# Mutating a minibinder against a bacterial DUF4178 protein

The target is a bacterial DUF4178 domain-containing protein, and the sequence here may be a single domain of it. The site spans several strands and loops, with a mix of aromatic, aliphatic, polar and charged side chains.

Target sequence: MGTIRLQVIDDSISSDWWKKLVGRFVCIGDELEIRCWKEEVLEIQQASRYGTPSEDGLEVSVKGTVTDALLTELLTEAPADNGEFRKMTKYFSIFIKGKNMHFYSEHYGTELYITGASSDDISFFSKTIAPYEKQLSVCIDQSN

Starting minibinder, 64 residues: MSKKLLIVPILVPDAPFVNKKEFAEIAEELKKFLEENGIDYHIISGFPAYKNGELYYIFFLRKK

Structure prediction before any mutation:
Amino acid sequence: MGTIRLQVIDDSISSDWWKKLVGRFVCIGDELEIRCWKEEVLEIQQASRYGTPSEDGLEVSVKGTVTDALLTELLTEAPADNGEFRKMTKYFSIFIKGKNMHFYSEHYGTELYITGASSDDISFFSKTIAPYEKQLSVCIDQSN
Amino acid sequence: MSKKLLIVPILVPDAPFVNKKEFAEIAEELKKFLEENGIDYHIISGFPAYKNGELYYIFFLRKK
């Protein structure tokens, strides 16, 4: 089982690698939390389709369950512009808890933290991000 | 154009990795600073980002 940490270090990266990882690691029925800045009213409104919002400091936390509608949105949303501050997703934080695996997307998808990854999961991850090796900082910790 | 967007980049020198707790603390301190000084802008979003190998905490502000 392994732990994966990823950070985007080049502002020109595309979002297609993020979408591929979501498609692999996020399952319908998983426990969901989406977090937005409380001023991101449109994002909160959209996220509230998938859970119950509650205010938490400068953020709003929307807790629910992964649905097909959420996955469709995440996999099909327009990629961020190729500008100074690229976003992989509109959502500031997306926390997914599966049975033995956590998939945490932070800072609009520019940071990932994945725990409970199998050897096959790590192989898929590595192949998926290989074309972007200069644009990402990656740390993988495998426990035997 | 009724309201302008301000971008406040804060350079974090020699940081090997994003510190989520530090980012959140700086966001609260910025909010407090704006309020205490009567600056009529508020944080609408923010995130850490790398630019040319350097880490920045980037905040986006809009006039109230």

All structures and binding effects described here come from computation, and none has been measured. Each candidate is made from the working design, the best one so far. At first that is the starting minibinder, which cannot be placed on the target with confidence.

## 1. Lys31→Leu

The Lys31→Leu variant is predicted to associate less readily than the working design. The mutation trades a charge for a hydrophobic side chain in the binder's first helix. Neither version has a reliable pose, so contacts cannot explain the drop, and Lys31 stays.

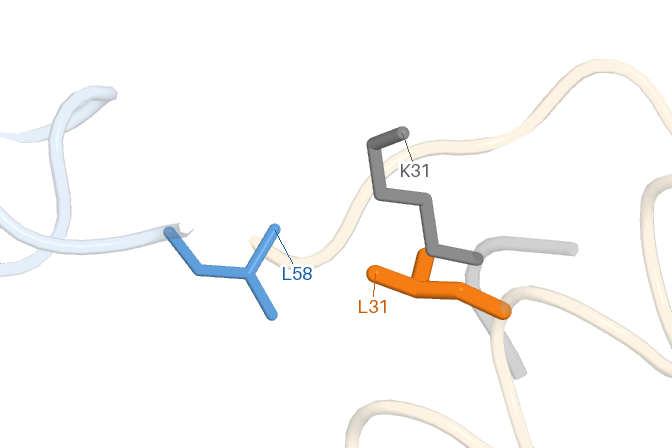
Lys31→Leu near target Leu58, with the old side chain gray, the new one orange and the target's residues blue. Only one of the repeated predictions is pictured each time, with dashes for its possible hydrogen bonds; a bond that most other predictions lack is treated as absent in the text.

## 2. Lys51→Asn

Lys51→Asn gives a worse predicted binder. A short, neutral amide replaces a long, positive side chain on the binder's second strand. With placement still uncertain, no particular contact can be blamed. Lys51 is retained.

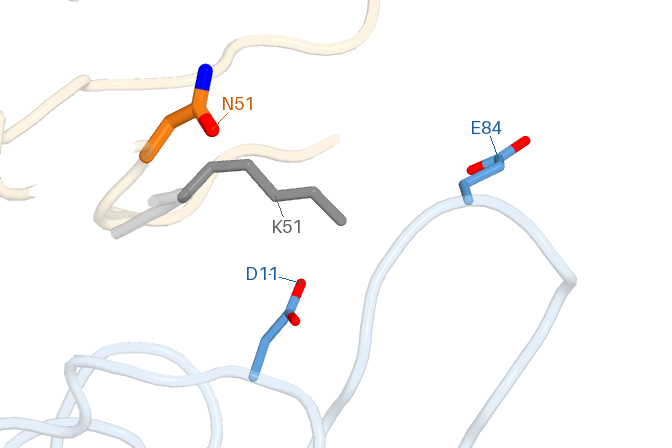
Lys51→Asn with target Asp11 and Glu84.

## 3. Phe59→Leu

The computed effect of Phe59→Leu is to weaken binding. This position on the binder's third strand stays hydrophobic but loses its ring. Size or aromaticity may matter, though neither model is dependable enough to say, and the mutation is dropped.

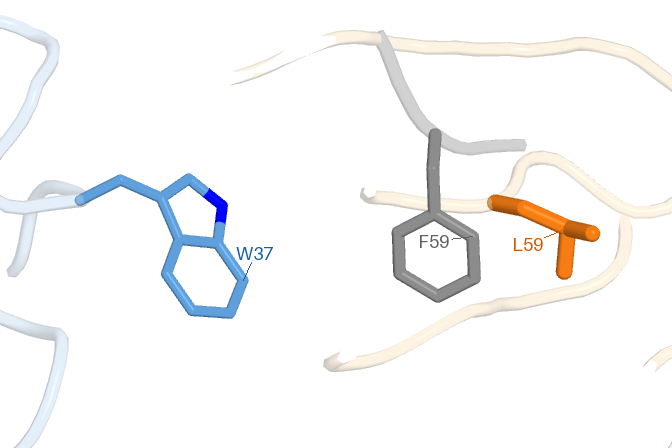
Phe59→Leu with target Trp37.

## 4. Gly46→Ser

Predicted affinity for the Gly46→Ser variant goes down. Serine adds a small polar side chain to the binder's second strand and restricts its backbone. The pose remains unresolved, leaving the cause open, and Gly46 stays.

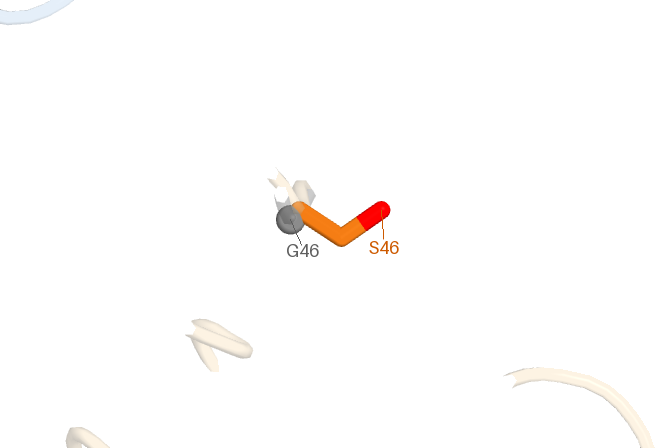
Gly46→Ser, with the old binder laid onto the new pose and no target residue close enough to draw.

## 5. Glu28→Trp + Tyr50→Ile

With Glu28→Trp + Tyr50→Ile, the binder is expected to associate less readily. Its first helix gains a bulky ring in place of an acid, while its second strand loses a ring. There are no trustworthy contacts to separate the two effects, and both mutations are discarded.

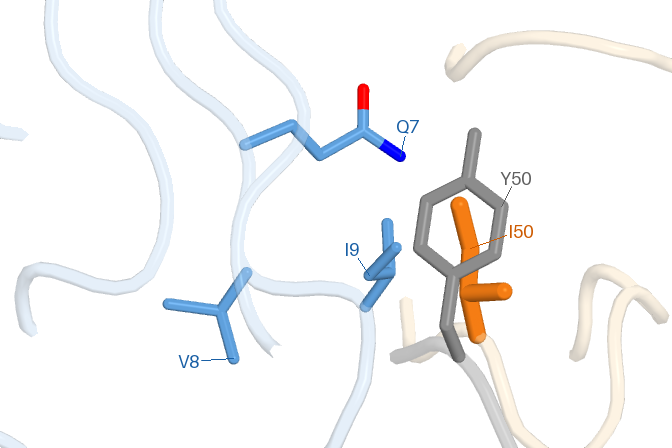
Tyr50→Ile with target Gln7, Val8 and Ile9.

## 6. His42→Arg + Ser45→Asn

His42→Arg + Ser45→Asn yields a better predicted binder, now with a confident pose. Both mutations lie on the binder's second strand. Arg42 rests against target Glu39 and forms a salt bridge with it, while Asn45 lies against target Trp37 and hydrogen-bonds to target Tyr108.

Arginine offers an acidic loop more reach and a more dependable positive charge than histidine, and asparagine extends its polar groups farther than serine. Either could drive the gain, so the credit belongs to the pair. This becomes the working design.

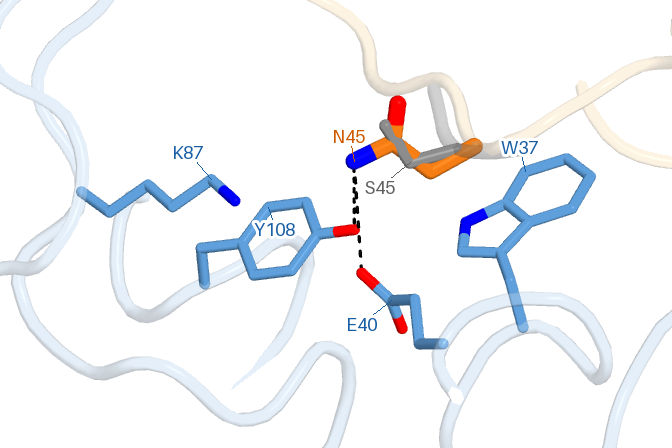
Ser45→Asn with target Trp37, Glu40, Lys87 and Tyr108.

## 7. Phe17→Arg + Phe47→Tyr

Phe17→Arg + Phe47→Tyr greatly weakens modelled binding, and the pose becomes uncertain. In the working design, the binder's loop residue Phe17 only grazes target Arg5, Gln7 and Ser137, while Phe47 on its second strand nestles against target Phe85 and Tyr108. A new positive charge near target Arg5 could be repelled, or the added hydroxyl could crowd the aromatic patch. Neither explanation is isolated, and neither mutation is kept.

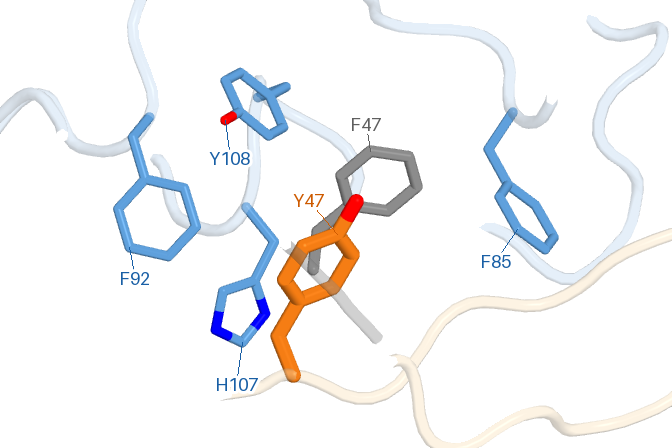
Phe47→Tyr with target Phe85, Phe92, His107 and Tyr108.

## 8. Tyr50→Trp

Predicted affinity for the Tyr50→Trp variant stays about the same. On the binder's second strand, tyrosine contacts target Gln7 and Ile9, whereas tryptophan contacts only Ile9. The larger ring seems to be tolerated without offering a net benefit, so the working design is unchanged.

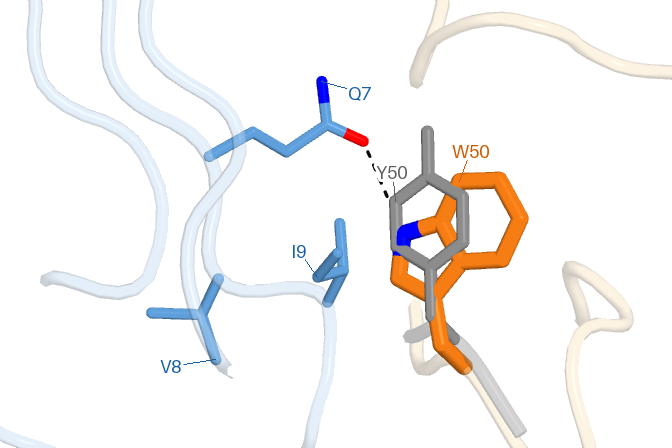
Tyr50→Trp with target Gln7, Val8 and Ile9.

## 9. Tyr50→Phe

The Tyr50→Phe variant is predicted to associate more readily. Phenylalanine keeps the contact with target Ile9 and gives up the one with Gln7. Next door, binder Lys51 gains a salt bridge to target Glu84.

Tryptophan also contacts target Ile9 alone, so that pattern cannot account for the improvement. A compact, wholly nonpolar ring may let the strand settle in a way that favors the neighboring charge pair. Phe50 is carried forward.

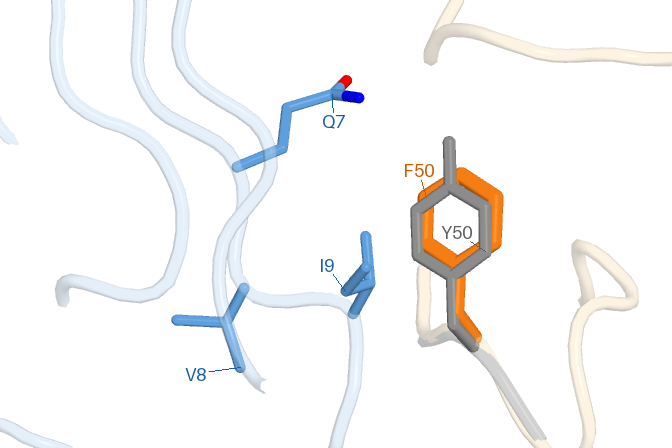
Tyr50→Phe with target Gln7, Val8 and Ile9.

## 10. Phe17→Pro + Val18→Leu

Phe17→Pro + Val18→Leu makes a far worse predicted binder, with no reliable placement. Beforehand, binder Phe17 brushes target Gln7 and Ser137, and binder Val18 makes a backbone hydrogen bond to that same glutamine. Proline may bend the loop away from this bond, or leucine may fit poorly. The original loop is retained.

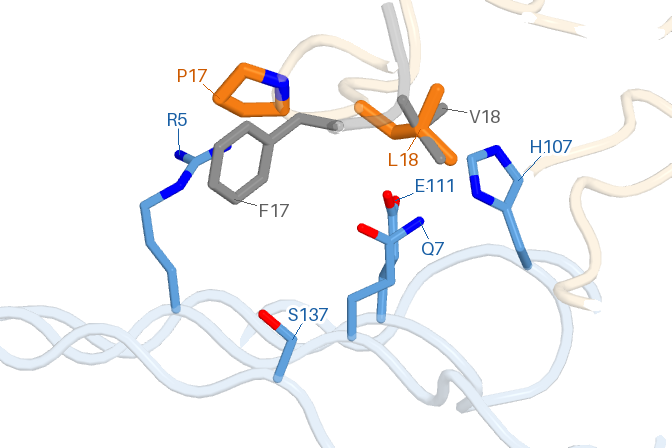
Phe17→Pro + Val18→Leu with target Arg5, Gln7, His107, Glu111 and Ser137.

## 11. Arg42→Glu

What Arg42→Glu does to predicted binding is weaken it sharply. The binder's salt bridge to target Glu39 gives way to a likely repulsion between two acids, and the pose is no longer well defined. This single mutation supports a role for positive charge here, and Arg42 stays.

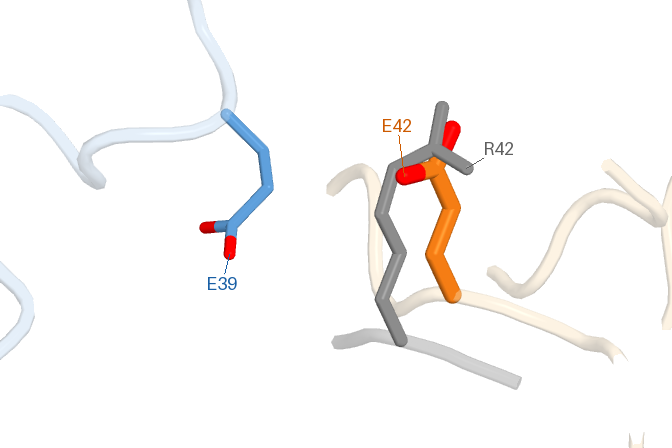
Arg42→Glu with target Glu39.

## 12. Lys20→Pro

Predicted affinity for the Lys20→Pro variant falls. Lys20, in the binder's first helix, lies against target Glu106 and forms salt bridges with Glu106 and Glu111, despite the like charge of target Arg5 nearby. Proline makes only glancing contact with those acids and target His107. Losing the charge pairing is a plausible cause, and the mutation is set aside.

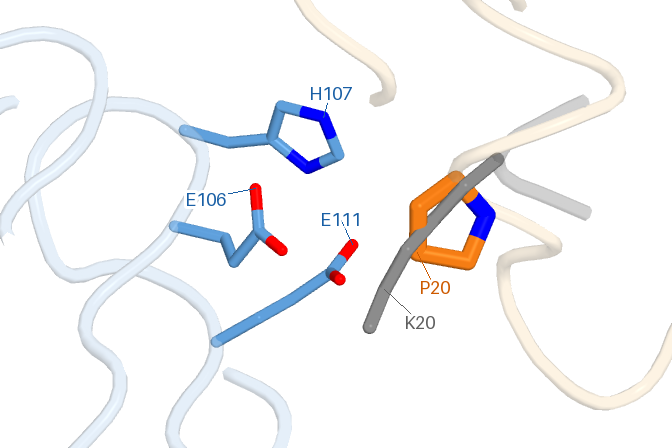
Lys20→Pro with target Glu106, His107 and Glu111.

## 13. Asn45→Ser + Gly46→Ala

The Asn45→Ser + Gly46→Ala variant is expected to associate far less readily, and it cannot be placed confidently. In the working design, binder Asn45 sits against target Trp37 and Glu40 and hydrogen-bonds to Glu40 and Tyr108. Binder Gly46 adds a backbone hydrogen bond to target Trp37.

Serine may be too short to maintain this network, and alanine's methyl group may obstruct the backbone's close approach. Their shares of the loss are unknown, and both are rejected.

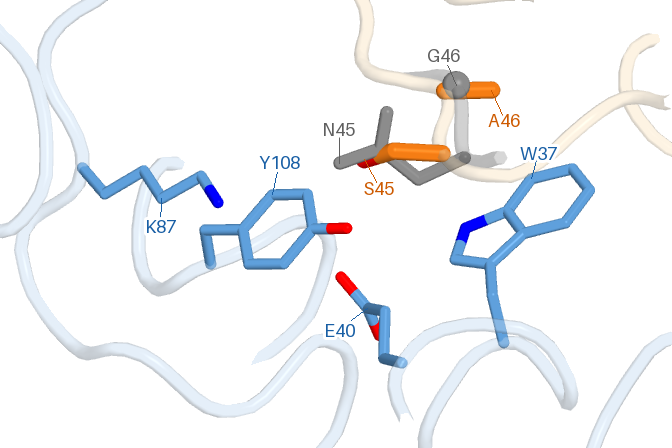
Asn45→Ser + Gly46→Ala, laid onto the earlier design's pose, with target Trp37, Glu40, Lys87 and Tyr108.

## 14. Lys20→Tyr

Lys20→Tyr produces a much worse binder by prediction, with an uncertain pose. Like proline, tyrosine cannot form salt bridges with target Glu106 and Glu111. Its bulk might explain the larger loss, although no reliable contacts confirm that. Lys20 remains.

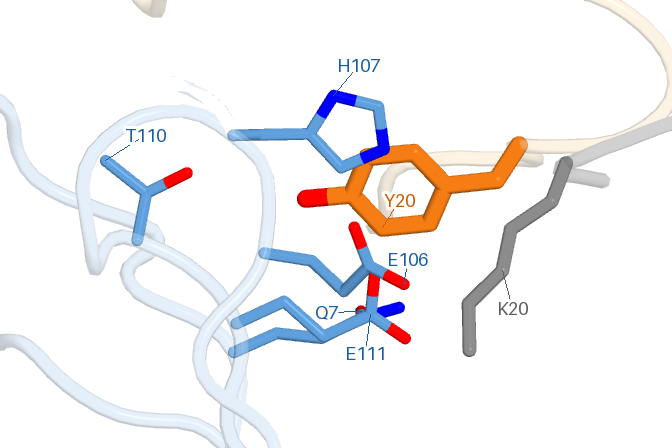
Lys20→Tyr with target Gln7, Glu106, His107, Thr110 and Glu111.

## 15. Asn45→Met

The modelled effect of Asn45→Met is to weaken binding severely, and confidence in the pose is lost. Methionine offers hydrophobic surface but cannot reproduce the amide's hydrogen bonds to target Glu40 and Tyr108. The position appears to need a compact polar group even beside target Trp37, so Asn45 is kept.

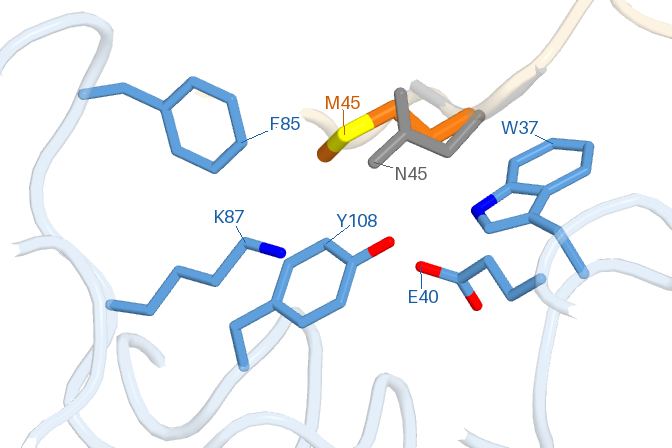
Asn45→Met with target Trp37, Glu40, Phe85, Lys87 and Tyr108.

## 16. Ala27→Met

Predicted affinity for the Ala27→Met variant drops steeply. Ala27, in the binder's first helix, lightly touches target Trp37 and Leu58, while the methionine variant has no dependable pose. A light contact need not mean spare room, and the longer side chain may push the helix away. Ala27 stays.

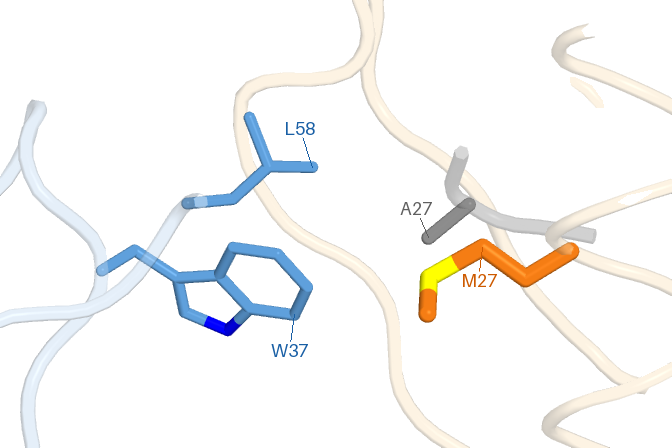
Ala27→Met with target Trp37 and Leu58.

## 17. Phe47→Asn

The Phe47→Asn variant is predicted to associate far more readily. Asparagine preserves the contacts with target Phe85 and Tyr108, adds one with target His107, and hydrogen-bonds to that histidine's backbone. Elsewhere, binder Ile7 and Ile58 now meet target Glu84, and binder Ala27 settles against target Trp37. Two interactions disappear: the hydrogen bond from binder Asn45 to target Tyr108, and a salt bridge from binder Lys51 to target Asp11.

The smaller amide may satisfy a backbone group among the aromatic rings while letting the binder sit closer. Asn47 joins the working design.

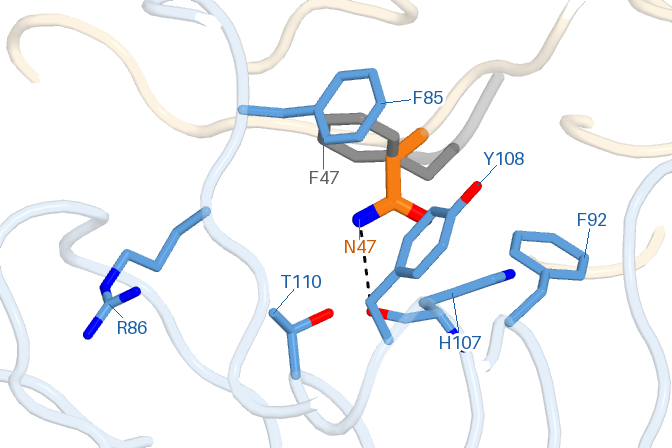
Phe47→Asn with target Phe85, Arg86, Phe92, His107, Tyr108 and Thr110.

## The resulting design

The best design overall is candidate 17, carrying His42→Arg + Ser45→Asn + Phe47→Asn + Tyr50→Phe. It is predicted to bind far better than the start, with a confidently modelled interface.

Final sequence: MSKKLLIVPILVPDAPFVNKKEFAEIAEELKKFLEENGIDYRIINGNPAFKNGELYYIFFLRKK

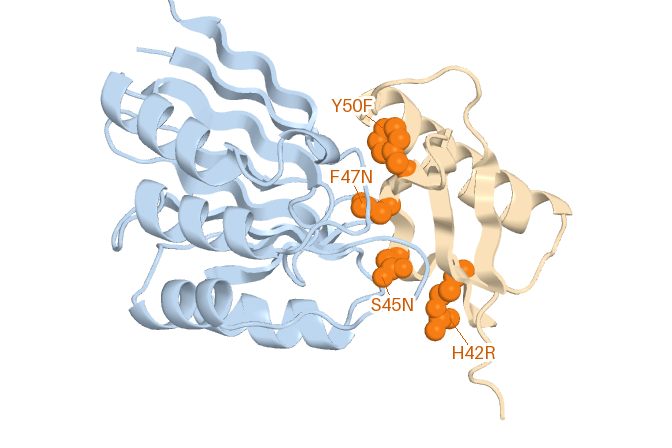
The whole final complex, with the target pale blue, the binder pale orange and the side chains that differ from the start as orange spheres.

## What this target wants from a binder

The predictions favor an interface built around the binder's second strand. Arg42 supplies positive charge to target Glu39, and the compact amides of binder Asn45 and Asn47 hydrogen-bond to target Glu40 and the His107 backbone, respectively. Binder Gly46 makes a backbone hydrogen bond to target Trp37, and phenylalanine is the best residue tried at binder position 50, against target Ile9.

Around this strand, the models favor lysines at binder positions 20 and 51, paired with target Glu106 and Glu84, and a small side chain at position 27. Hydrophobic contacts complete the interface, with binder Phe23, Ile43 and Phe59 against target Trp37, and binder Ile58 and Phe60 against target Phe85. Of these, only Phe59 is tested by a mutation.

The predictions argue against an acid at binder position 42, loss of the charge at 20, and methionine at 27 or 45. Replacing Gly46 also fares poorly, as does altering the binder's loop at 17 and 18, though the loop evidence comes only from paired mutations. Even beside this target's aromatic residues, a well-placed small amide can be favored over a larger hydrophobic group.